Shaping a nanobody against a Corynebacterium septum formation initiator family protein

The target, which may be one domain of the full protein: MTVTDKDLATVGQQLGRTPRGVLEVSYYTPDGQPAVIKTTPKLEDGTPFPTLYYLTDPRLTAEASRLEVAHVMKWMEARLADDADLARDYRAAHEHYLAERNKIADLGTDFSGGGMPDRVKCLHVLIAYALAEGSQHFRLGTEAVALAAEHAQLRGSAIPADWPSVADLGIDMDQFDFSNT

The starting binder, a nanobody: QVQLVESGGGLVQAGDSLRLSCAASGRTSSDDSVGWFRQALGKEREFVAVISGGDDEIYYTDSVKGRFTISRDNAKNTVYLQMNSLKPEDTAVYYCARTRGSYDGYGFFPDDYAYWGQGTQVTVSS

This is the structural model for those sequences.
């Protein structure tokens, strides 16, 4: 994953601005679009950029916002309080994210992203992280991607065809109200 | 529609303190990032400080760490920048800015911000 001029141009179109601090594209969609970039935590002028994995595909960013409006984050956060294994998994994801970012540059903060380890504040961050690193260890990120795949019908286009389904994860889609999204 | 108004700038001597205020009117969200930028004569607008949306994570540019403190008073819908131990190189027009939600950007770049104030001049003489 090095970044090409073509990919940078596509990312610029996706974001509507010139991308900064791009180290690589961490995830390409099955239909060939760059969708997650890895960014430097600190630019040469000292500006911090704590988001290690940044979601760029508009289909994914729009769906992340729809899931947020549907209160998916509150549902996830409530489960962190009630499920010690999930809380442990989420804290491990936080520590790994922070460790990977610190290999590039130390920002002097314990904040990783997306509300980790105790809150769920941004599904865009969780989706980007899970797509960049895969579905094997980060349960809430895996769930966020699966929800997006199901609700927005993105399996095989923006999301890998073999990503766990909401059924595989034991998630009942009927619990969510998407009528206001 | 959000309107931002800065105040508190002025002419001071090196080593002095100033407190800038940024009052917001209109619809705001706790998920917005709120930040300060500055622009010295002949230079580009640069990031100074931000309260990142939602959980009040705070970041500073390296040159102001330990000297500047950003804070917020939600009852007054106002953000402050306390500037201590001012140096001549802090001389600039200071702008406050606010994002439209947490994902519009983390608040480190001007492009992240939907709303800007008009700016307040800070001049630090040696």
């Amino acid at each position: 994953m090095t970044v090409t001029d073509k990919d940078l141009a596509t990312v610029g179109q996706q974001l509507g601005r010139t991308p900064r601090g791009v180290l690589e594209v961490s995830y390409y969609t099955p239909d060939g679009q760059p969708a997650v970039i890895k960014t430097t935590p600190k630019l040469e002028d000292g500006t911090p950029f704590p988001t290690l994995y940044y979601l760029t595909d508009p289909r994914l960013t729009a769906e992340a916002s729809r899931l947020e409006v549907a209160h998916v984050m509150k549902w996830m956060e409530a489960r962190l309080a009630d499920d010690a294994d999930l809380a442990r998994d989420y804290r491990a994801a936080h520590e790994h994210y922070l460790a990977e970012r610190n290999k590039i540059a130390d920002l002097g903060t314990d904040f990783s992203g997306g509300g980790m380890p105790d809150r769920v504040k941004c599904l865009h961050v969780l989706i980007a992280y899970a797509l960049a690193e895969g579905s094997q260890h980060f349960r809430l990120g895996t769930e966020a991607v699966a929800l997006a795949a199901e609700h927005a019908q993105l399996r095989g286009s923006a999301i890998p065809a073999d990503w766990p389904s909401v059924a595989d994860l034991g998630i009942d889609m009927d619990q969510f109200d998407f009528s206001n999204t | 529609q959000v309107q931002l108004v800065e105040s508190g700038g002025g002419l001071v001597q090196a080593g002095d303190s100033l407190r800038l205020s940024c009052a917001a009117s209109g619809r705001t969200s706790s998920d917005d990032s709120v930040g300060w930028f500055r622009q010295a004569l002949g230079k580009e607008r640069e990031f100074v400080a931000v309260i990142s949306g939602g959980d009040d994570e705070i970041y500073y540019t390296d040159s102001v760490k330990g000297r500047f403190t950003i804070s917020r008073d939600n009852a007054k819908n106002t953000v402050y920048l306390q500037m201590n131990s001012l140096k001549p190189e802090d001389t600039a027009v200071y702008y406050c800015a606010r994002t439209r939600g947490s994902y519009d950007g983390y608040g480190f770049f001007p492009d992240d911000y939907a709303y800007w104030g008009q700016g307040t001049q800070v001049t630090v003489s040696s």

The site is mostly loops. It takes in the target's Arg17 and Arg20, much of the stretch from Lys42 to Thr51, and much of that from Leu107 to Cys122, along with Tyr54 on a strand and Val125 on a helix. Numbering runs sequentially along each chain and follows no antibody scheme.

Every structure and binding effect described here is a computational prediction, not a measurement. Each mutant is built on the best design so far, the reference, and its mutations are kept only if it improves on it. We begin with the starting binder, which cannot be placed reliably on the target.

The first mutant has threonine in place of Tyr59 in CDR2 and threonine in place of Asp111 in CDR3. Its predicted affinity comes out behind the reference. Neither design docks reliably, so we cannot say which mutation matters.

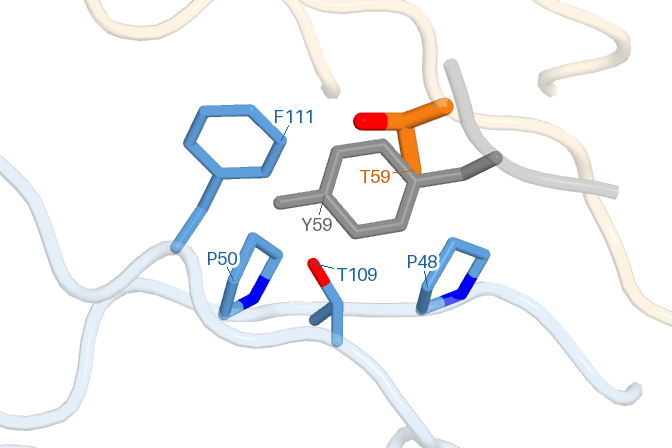
Threonine in place of Tyr59 near target Pro48, Pro50, Thr109 and Phe111, with the old side chain gray, the new one orange and target residues blue. Here and below, any dashes link polar atoms that lie close in one sampled model; the text counts only contacts that most of the models share.

Now put threonine in place of Phe109 in CDR3. The change decreases predicted affinity. A large aromatic ring has given way to a small polar group, but the binding mode is still too uncertain to explain the loss.

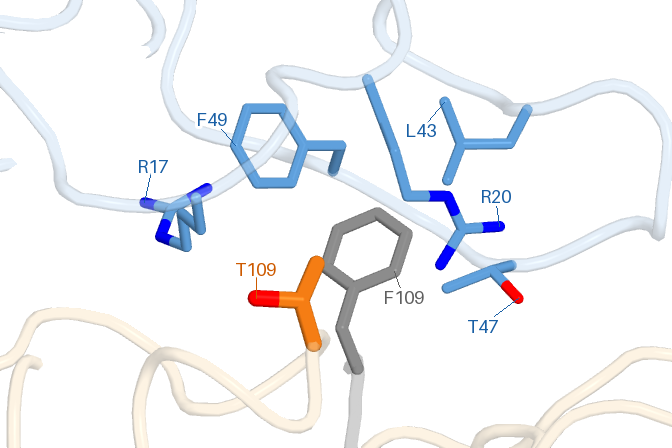
Threonine in place of Phe109, with target Arg20, Leu43 and Phe49.

Next come glutamate in place of Asp55 and isoleucine in place of Tyr59, both in CDR2. This mutant shows essentially unchanged predicted binding. It too lacks a reliable placement, and the starting binder remains the reference.

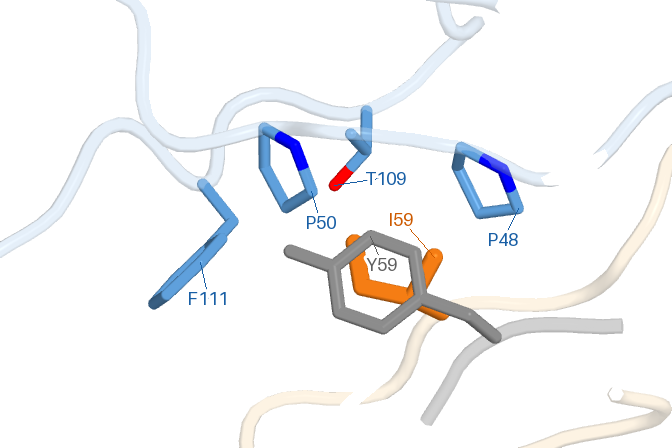
Isoleucine in place of Tyr59, with target Pro48, Pro50 and Phe111.

Consider proline in place of Gly105 and aspartate in place of Tyr106, neighbors in CDR3 with no dependable contacts so far. Predicted affinity comes out far ahead, and this mutant becomes the reference. We now have a pose to read. Pro105 rests against the target's Cys122, while Asp106 forms a salt bridge with Arg17, lies against Phe49 and Tyr54, and hydrogen bonds to Tyr54. Proline probably stiffens the loop while aspartate supplies polar anchoring, though we cannot divide the credit.

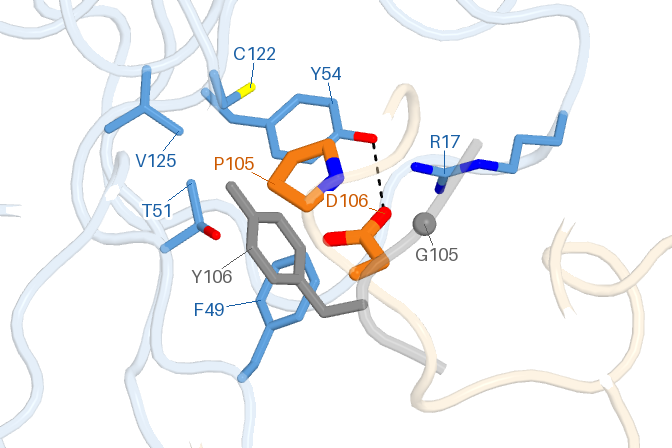
Proline in place of Gly105 and aspartate in place of Tyr106, with target Arg17, Phe49, Tyr54 and Cys122.

In CDR2, we put phenylalanine in place of Ile58, which only grazes the target's Phe111. The mutation increases predicted affinity and is carried forward. Phe58 makes full contact with Phe111, presumably because its larger ring reaches across and buries more nonpolar surface.

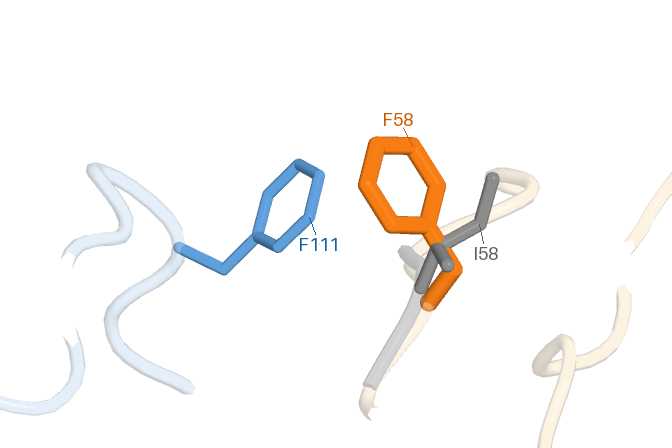
Phenylalanine in place of Ile58, with target Phe111.

The next mutant has phenylalanine in place of Asp106, which in the current reference touches and hydrogen bonds to the target's Tyr54. It shows poorer predicted binding. Phe106 finds no lasting partner, although the binder's Tyr59 and Tyr103 pick up contacts. Given that the starting tyrosine was also aromatic, this position seems better served by a small hydrogen bond acceptor than by a ring.

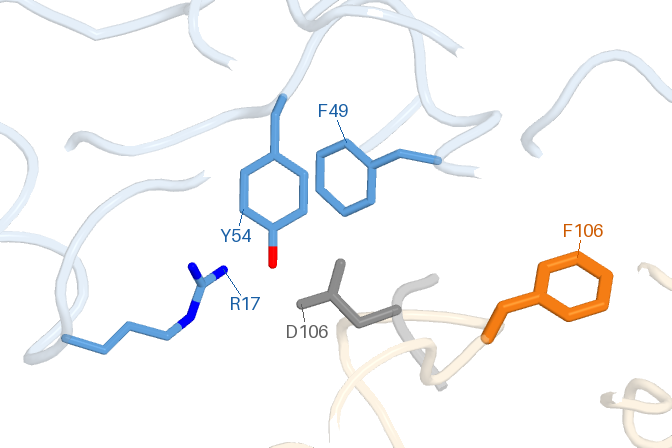
Phenylalanine in place of Asp106, with target Arg17, Phe49 and Tyr54.

Take proline in place of Phe109, whose ring now sits against the target's Arg20, Leu43 and Phe49. Predicted affinity comes out far behind the reference. The binder shifts on the target, Pro109 ends up against Tyr54, and Phe58 loses the target's Phe111. Proline probably cannot fill the ring's space, and it may also distort the loop.

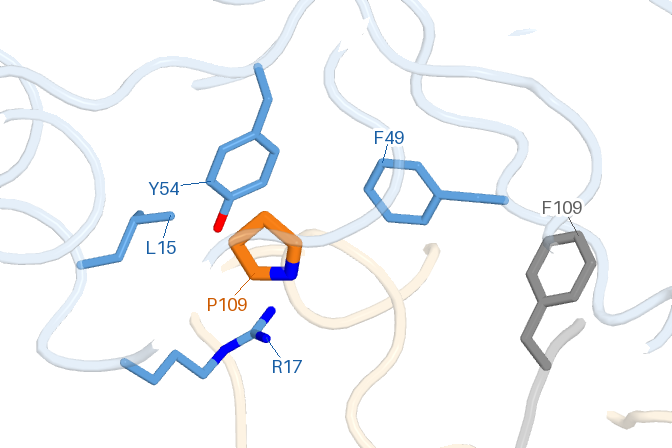
Proline in place of Phe109, with target Arg17, Phe49 and Tyr54 and the old binder overlaid on the new pose.

Now put isoleucine in place of Tyr103, a CDR3 residue lying against the target's Lys121 and Cys122. The change greatly increases predicted affinity, giving us a new reference. Ile103 itself makes no persistent contact with the target. However, the binder's Asp104 gains a hydrogen bond to the backbone of Gly114 and a contact with Cys122, and Pro105 settles against Tyr54. The tyrosine may have kept its neighbors from seating properly, a reminder that a residue can touch the target and still be a hindrance.

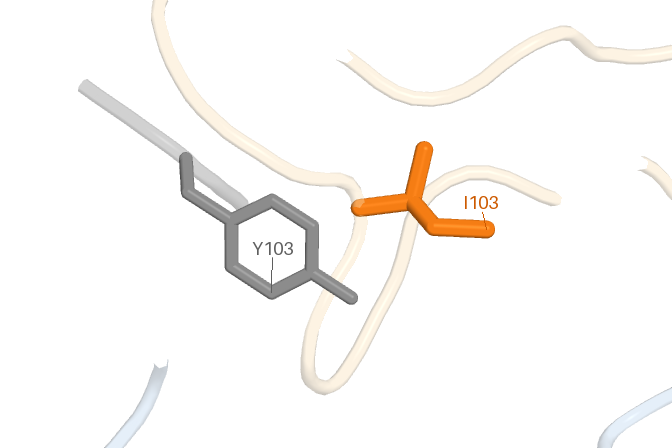
Isoleucine in place of Tyr103, with the old binder overlaid on the new pose and no target residue near enough to draw.

We then combine glutamine in place of Gly53, a CDR2 residue just brushing the target's Lys121, with tryptophan in place of Asp104, the partner of target Gly114 and Cys122. The mutant shows poorer predicted binding. Gln53 touches Lys121 and forms a backbone hydrogen bond to it, and Trp104 spreads over the target's Tyr54, Leu55, Thr61, Cys122 and His124. But the Gly114 bond is gone, Pro105 loses its backbone hydrogen bond to the target's Thr51, and the salt bridge with Lys121 passes from the binder's Asp55 to Asp56. The added surface apparently does not repay the disruption, whichever mutation causes it.

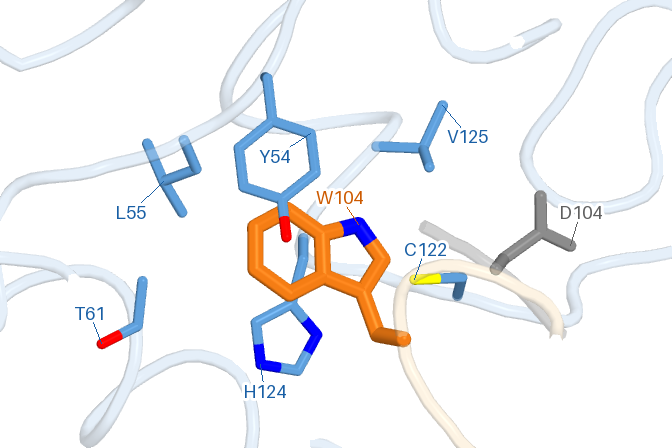
Tryptophan in place of Asp104, with target Tyr54, Leu55, Thr61, Cys122 and His124 and the old binder overlaid on the new pose.

Consider lysine in place of Phe109, which still contacts the target's Arg20, Leu43 and Phe49. Predicted affinity comes out far behind. Lys109 keeps Arg20 and forms a salt bridge with the target's Asp45, but leaves Leu43 and Phe49. An exposed ion pair is probably poor compensation for that hydrophobic packing.

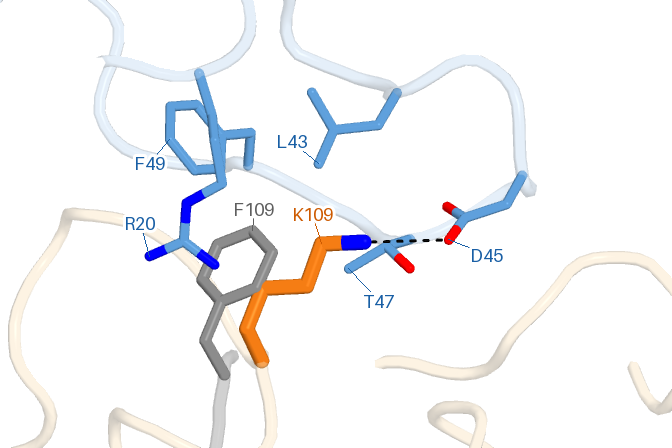
Lysine in place of Phe109, with target Arg20, Leu43, Asp45 and Phe49.

Next we put histidine in place of Asp55, which forms a salt bridge with the target's Lys121, and histidine in place of Phe109, on the same patch as before. Together they sharply decrease predicted affinity. His55 touches Lys121 without the salt bridge, His109 retains only Arg20, and Asp104 loses its bond to target Gly114. Either mutation could be responsible, since one gives up a charge pair and the other a nonpolar ring.

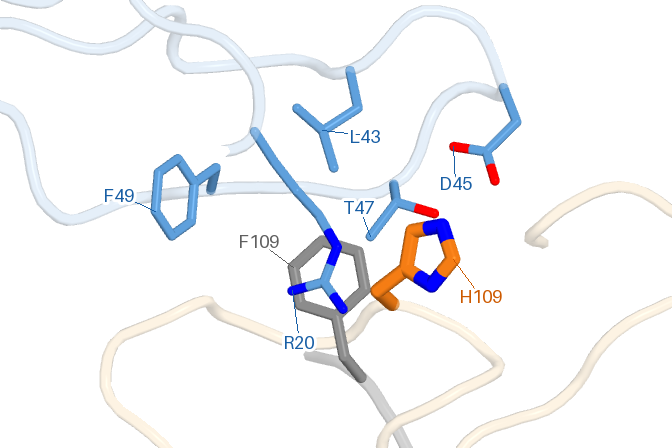
Histidine in place of Phe109, with target Arg20, Leu43 and Phe49.

Elsewhere in CDR3, take valine in place of Phe108, which lies on the target's Pro48 and Pro50. This mutant shows much poorer predicted binding. Val108 touches Thr47 and Pro48 but misses Pro50, and the binder's Asp104, Pro105 and Asp106 each lose a hydrogen bond to the target. Aromatic rings stack well on prolines, and this one probably holds the rest of the loop in position.

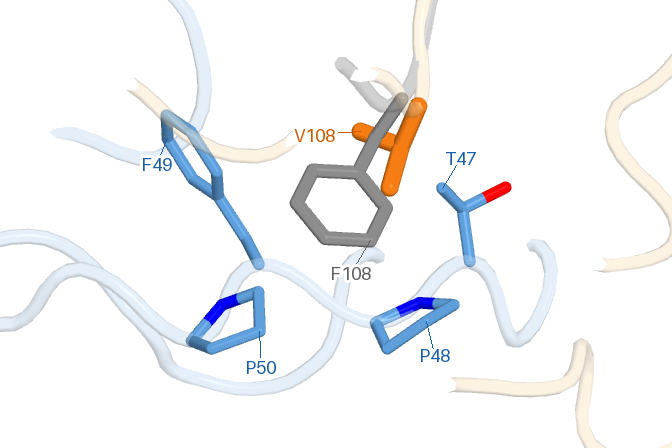
Valine in place of Phe108, with target Thr47, Pro48 and Pro50.

Now put leucine in place of Phe109, again facing the target's Arg20, Leu43 and Phe49. Predicted affinity comes out far behind the reference. Leu109 keeps Arg20 and Phe49 but loses Leu43. Hydrophobicity alone seems insufficient here, and the size and flatness of the ring probably matter as well.

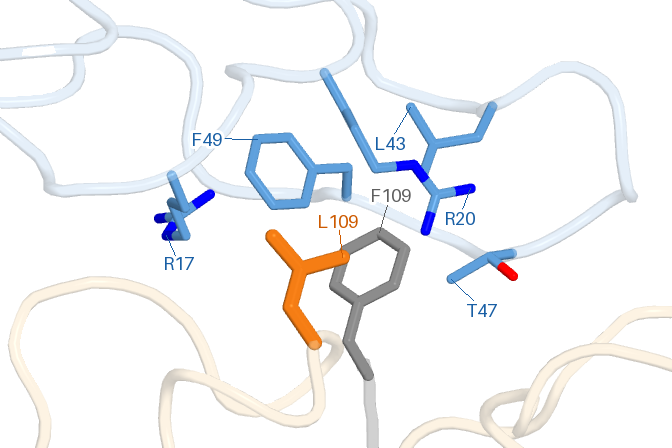
Leucine in place of Phe109, with target Arg20, Leu43 and Phe49.

In CDR2, we put serine in place of Glu57, which rests against the target's Phe111. The mutation decreases predicted affinity. Ser57 still touches Phe111, while Asp104 loses its bond to target Gly114. The local contacts do not explain the result, though serine gives up both length and charge.

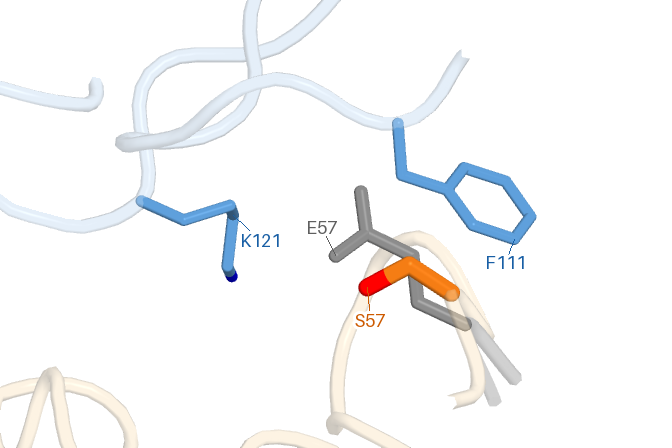
Serine in place of Glu57, with target Phe111 and Lys121.

Aspartate in place of Glu57 shortens that same neighbor of target Phe111 while keeping its charge. The mutant shows much poorer predicted binding. The Phe111 contact again survives, so charge alone is not enough. Both replacements are shorter than glutamate, suggesting that reach matters, but the contacts do not tell us why aspartate costs more.

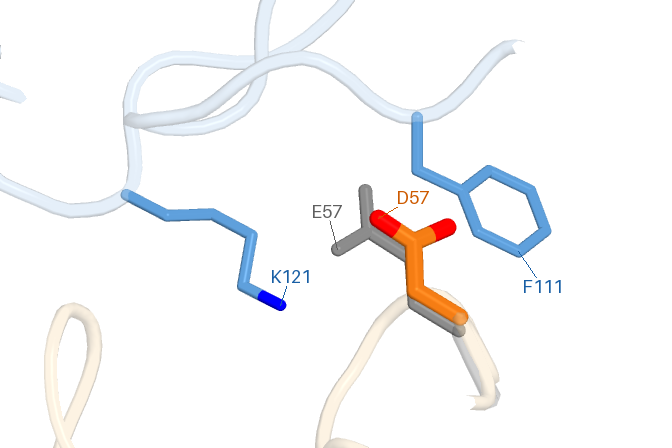
Aspartate in place of Glu57, with target Phe111 and Lys121.

Take methionine in place of Tyr59, which contacts the target's Pro50 and Phe111, together with leucine in place of Asp104, the partner of target Gly114 and Cys122. Predicted affinity comes out far behind. Met59 touches the target's Pro48, Thr109 and Phe111 but not Pro50, and the binder's Phe58 loses Phe111. Leu104 lies against Lys121 and Cys122 with no bond to Gly114. Both the lost hydrogen bond and the disturbed aromatic packing may contribute.

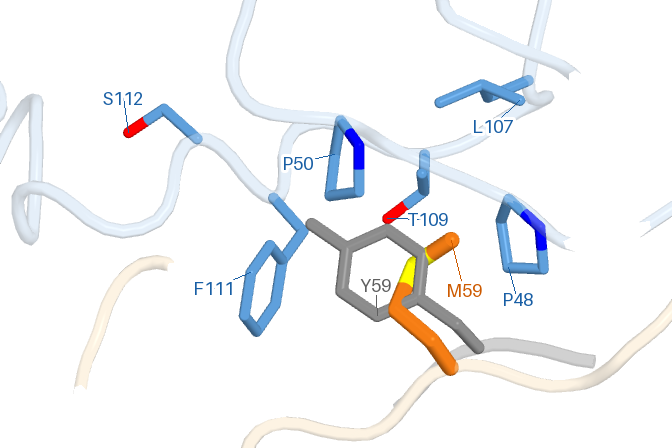
Methionine in place of Tyr59, with target Pro48, Pro50, Thr109 and Phe111.

The best design overall has phenylalanine in place of Ile58, isoleucine in place of Tyr103, proline in place of Gly105 and aspartate in place of Tyr106. It is predicted to bind far better than the start, with a confidently modelled interface.

Its sequence: QVQLVESGGGLVQAGDSLRLSCAASGRTSSDDSVGWFRQALGKEREFVAVISGGDDEFYYTDSVKGRFTISRDNAKNTVYLQMNSLKPEDTAVYYCARTRGSIDPDGFFPDDYAYWGQGTQVTVSS

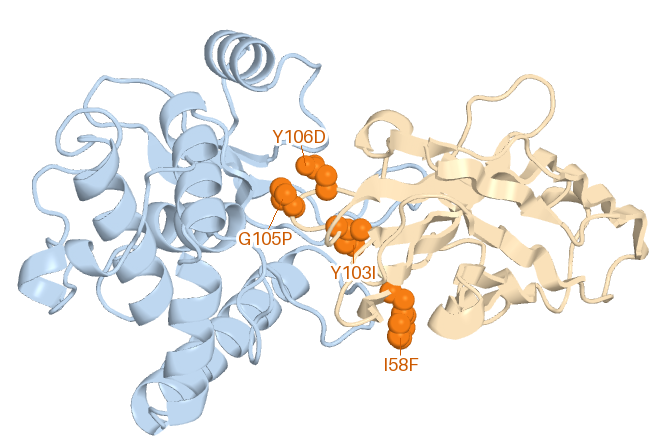
The whole final complex, with the target pale blue, the binder pale orange and side chains that differ from the start as orange spheres.

For this target, the predictions favor aromatic rings on three patches: binder Phe109 against Arg20, Leu43 and Phe49, Phe108 on Pro48 and Pro50, and Phe58 on Phe111. The binder's Tyr59 and the long side chain of Glu57 also lie against that target phenylalanine.

They also favor a compact, polar middle of CDR3, with Asp106 bonding to target Tyr54 and isoleucine rather than tyrosine at 103. Pro105 bonds through its backbone to Thr51, Asp104 to the Gly114 backbone, and Asp55 in CDR2 pairs with Lys121, although these positions, like 59, were never changed alone. The framework adds support, with the binder's Phe47, Thr61 and Asp62 meeting the target loop from Lys42 to Pro48.

The predictions argue against replacing the rings at 108 and 109 with smaller or charged groups, shortening the side chain at 57, or placing an aromatic ring at 106. More tentatively, they warn against trading the aspartate at 104 for hydrophobic bulk.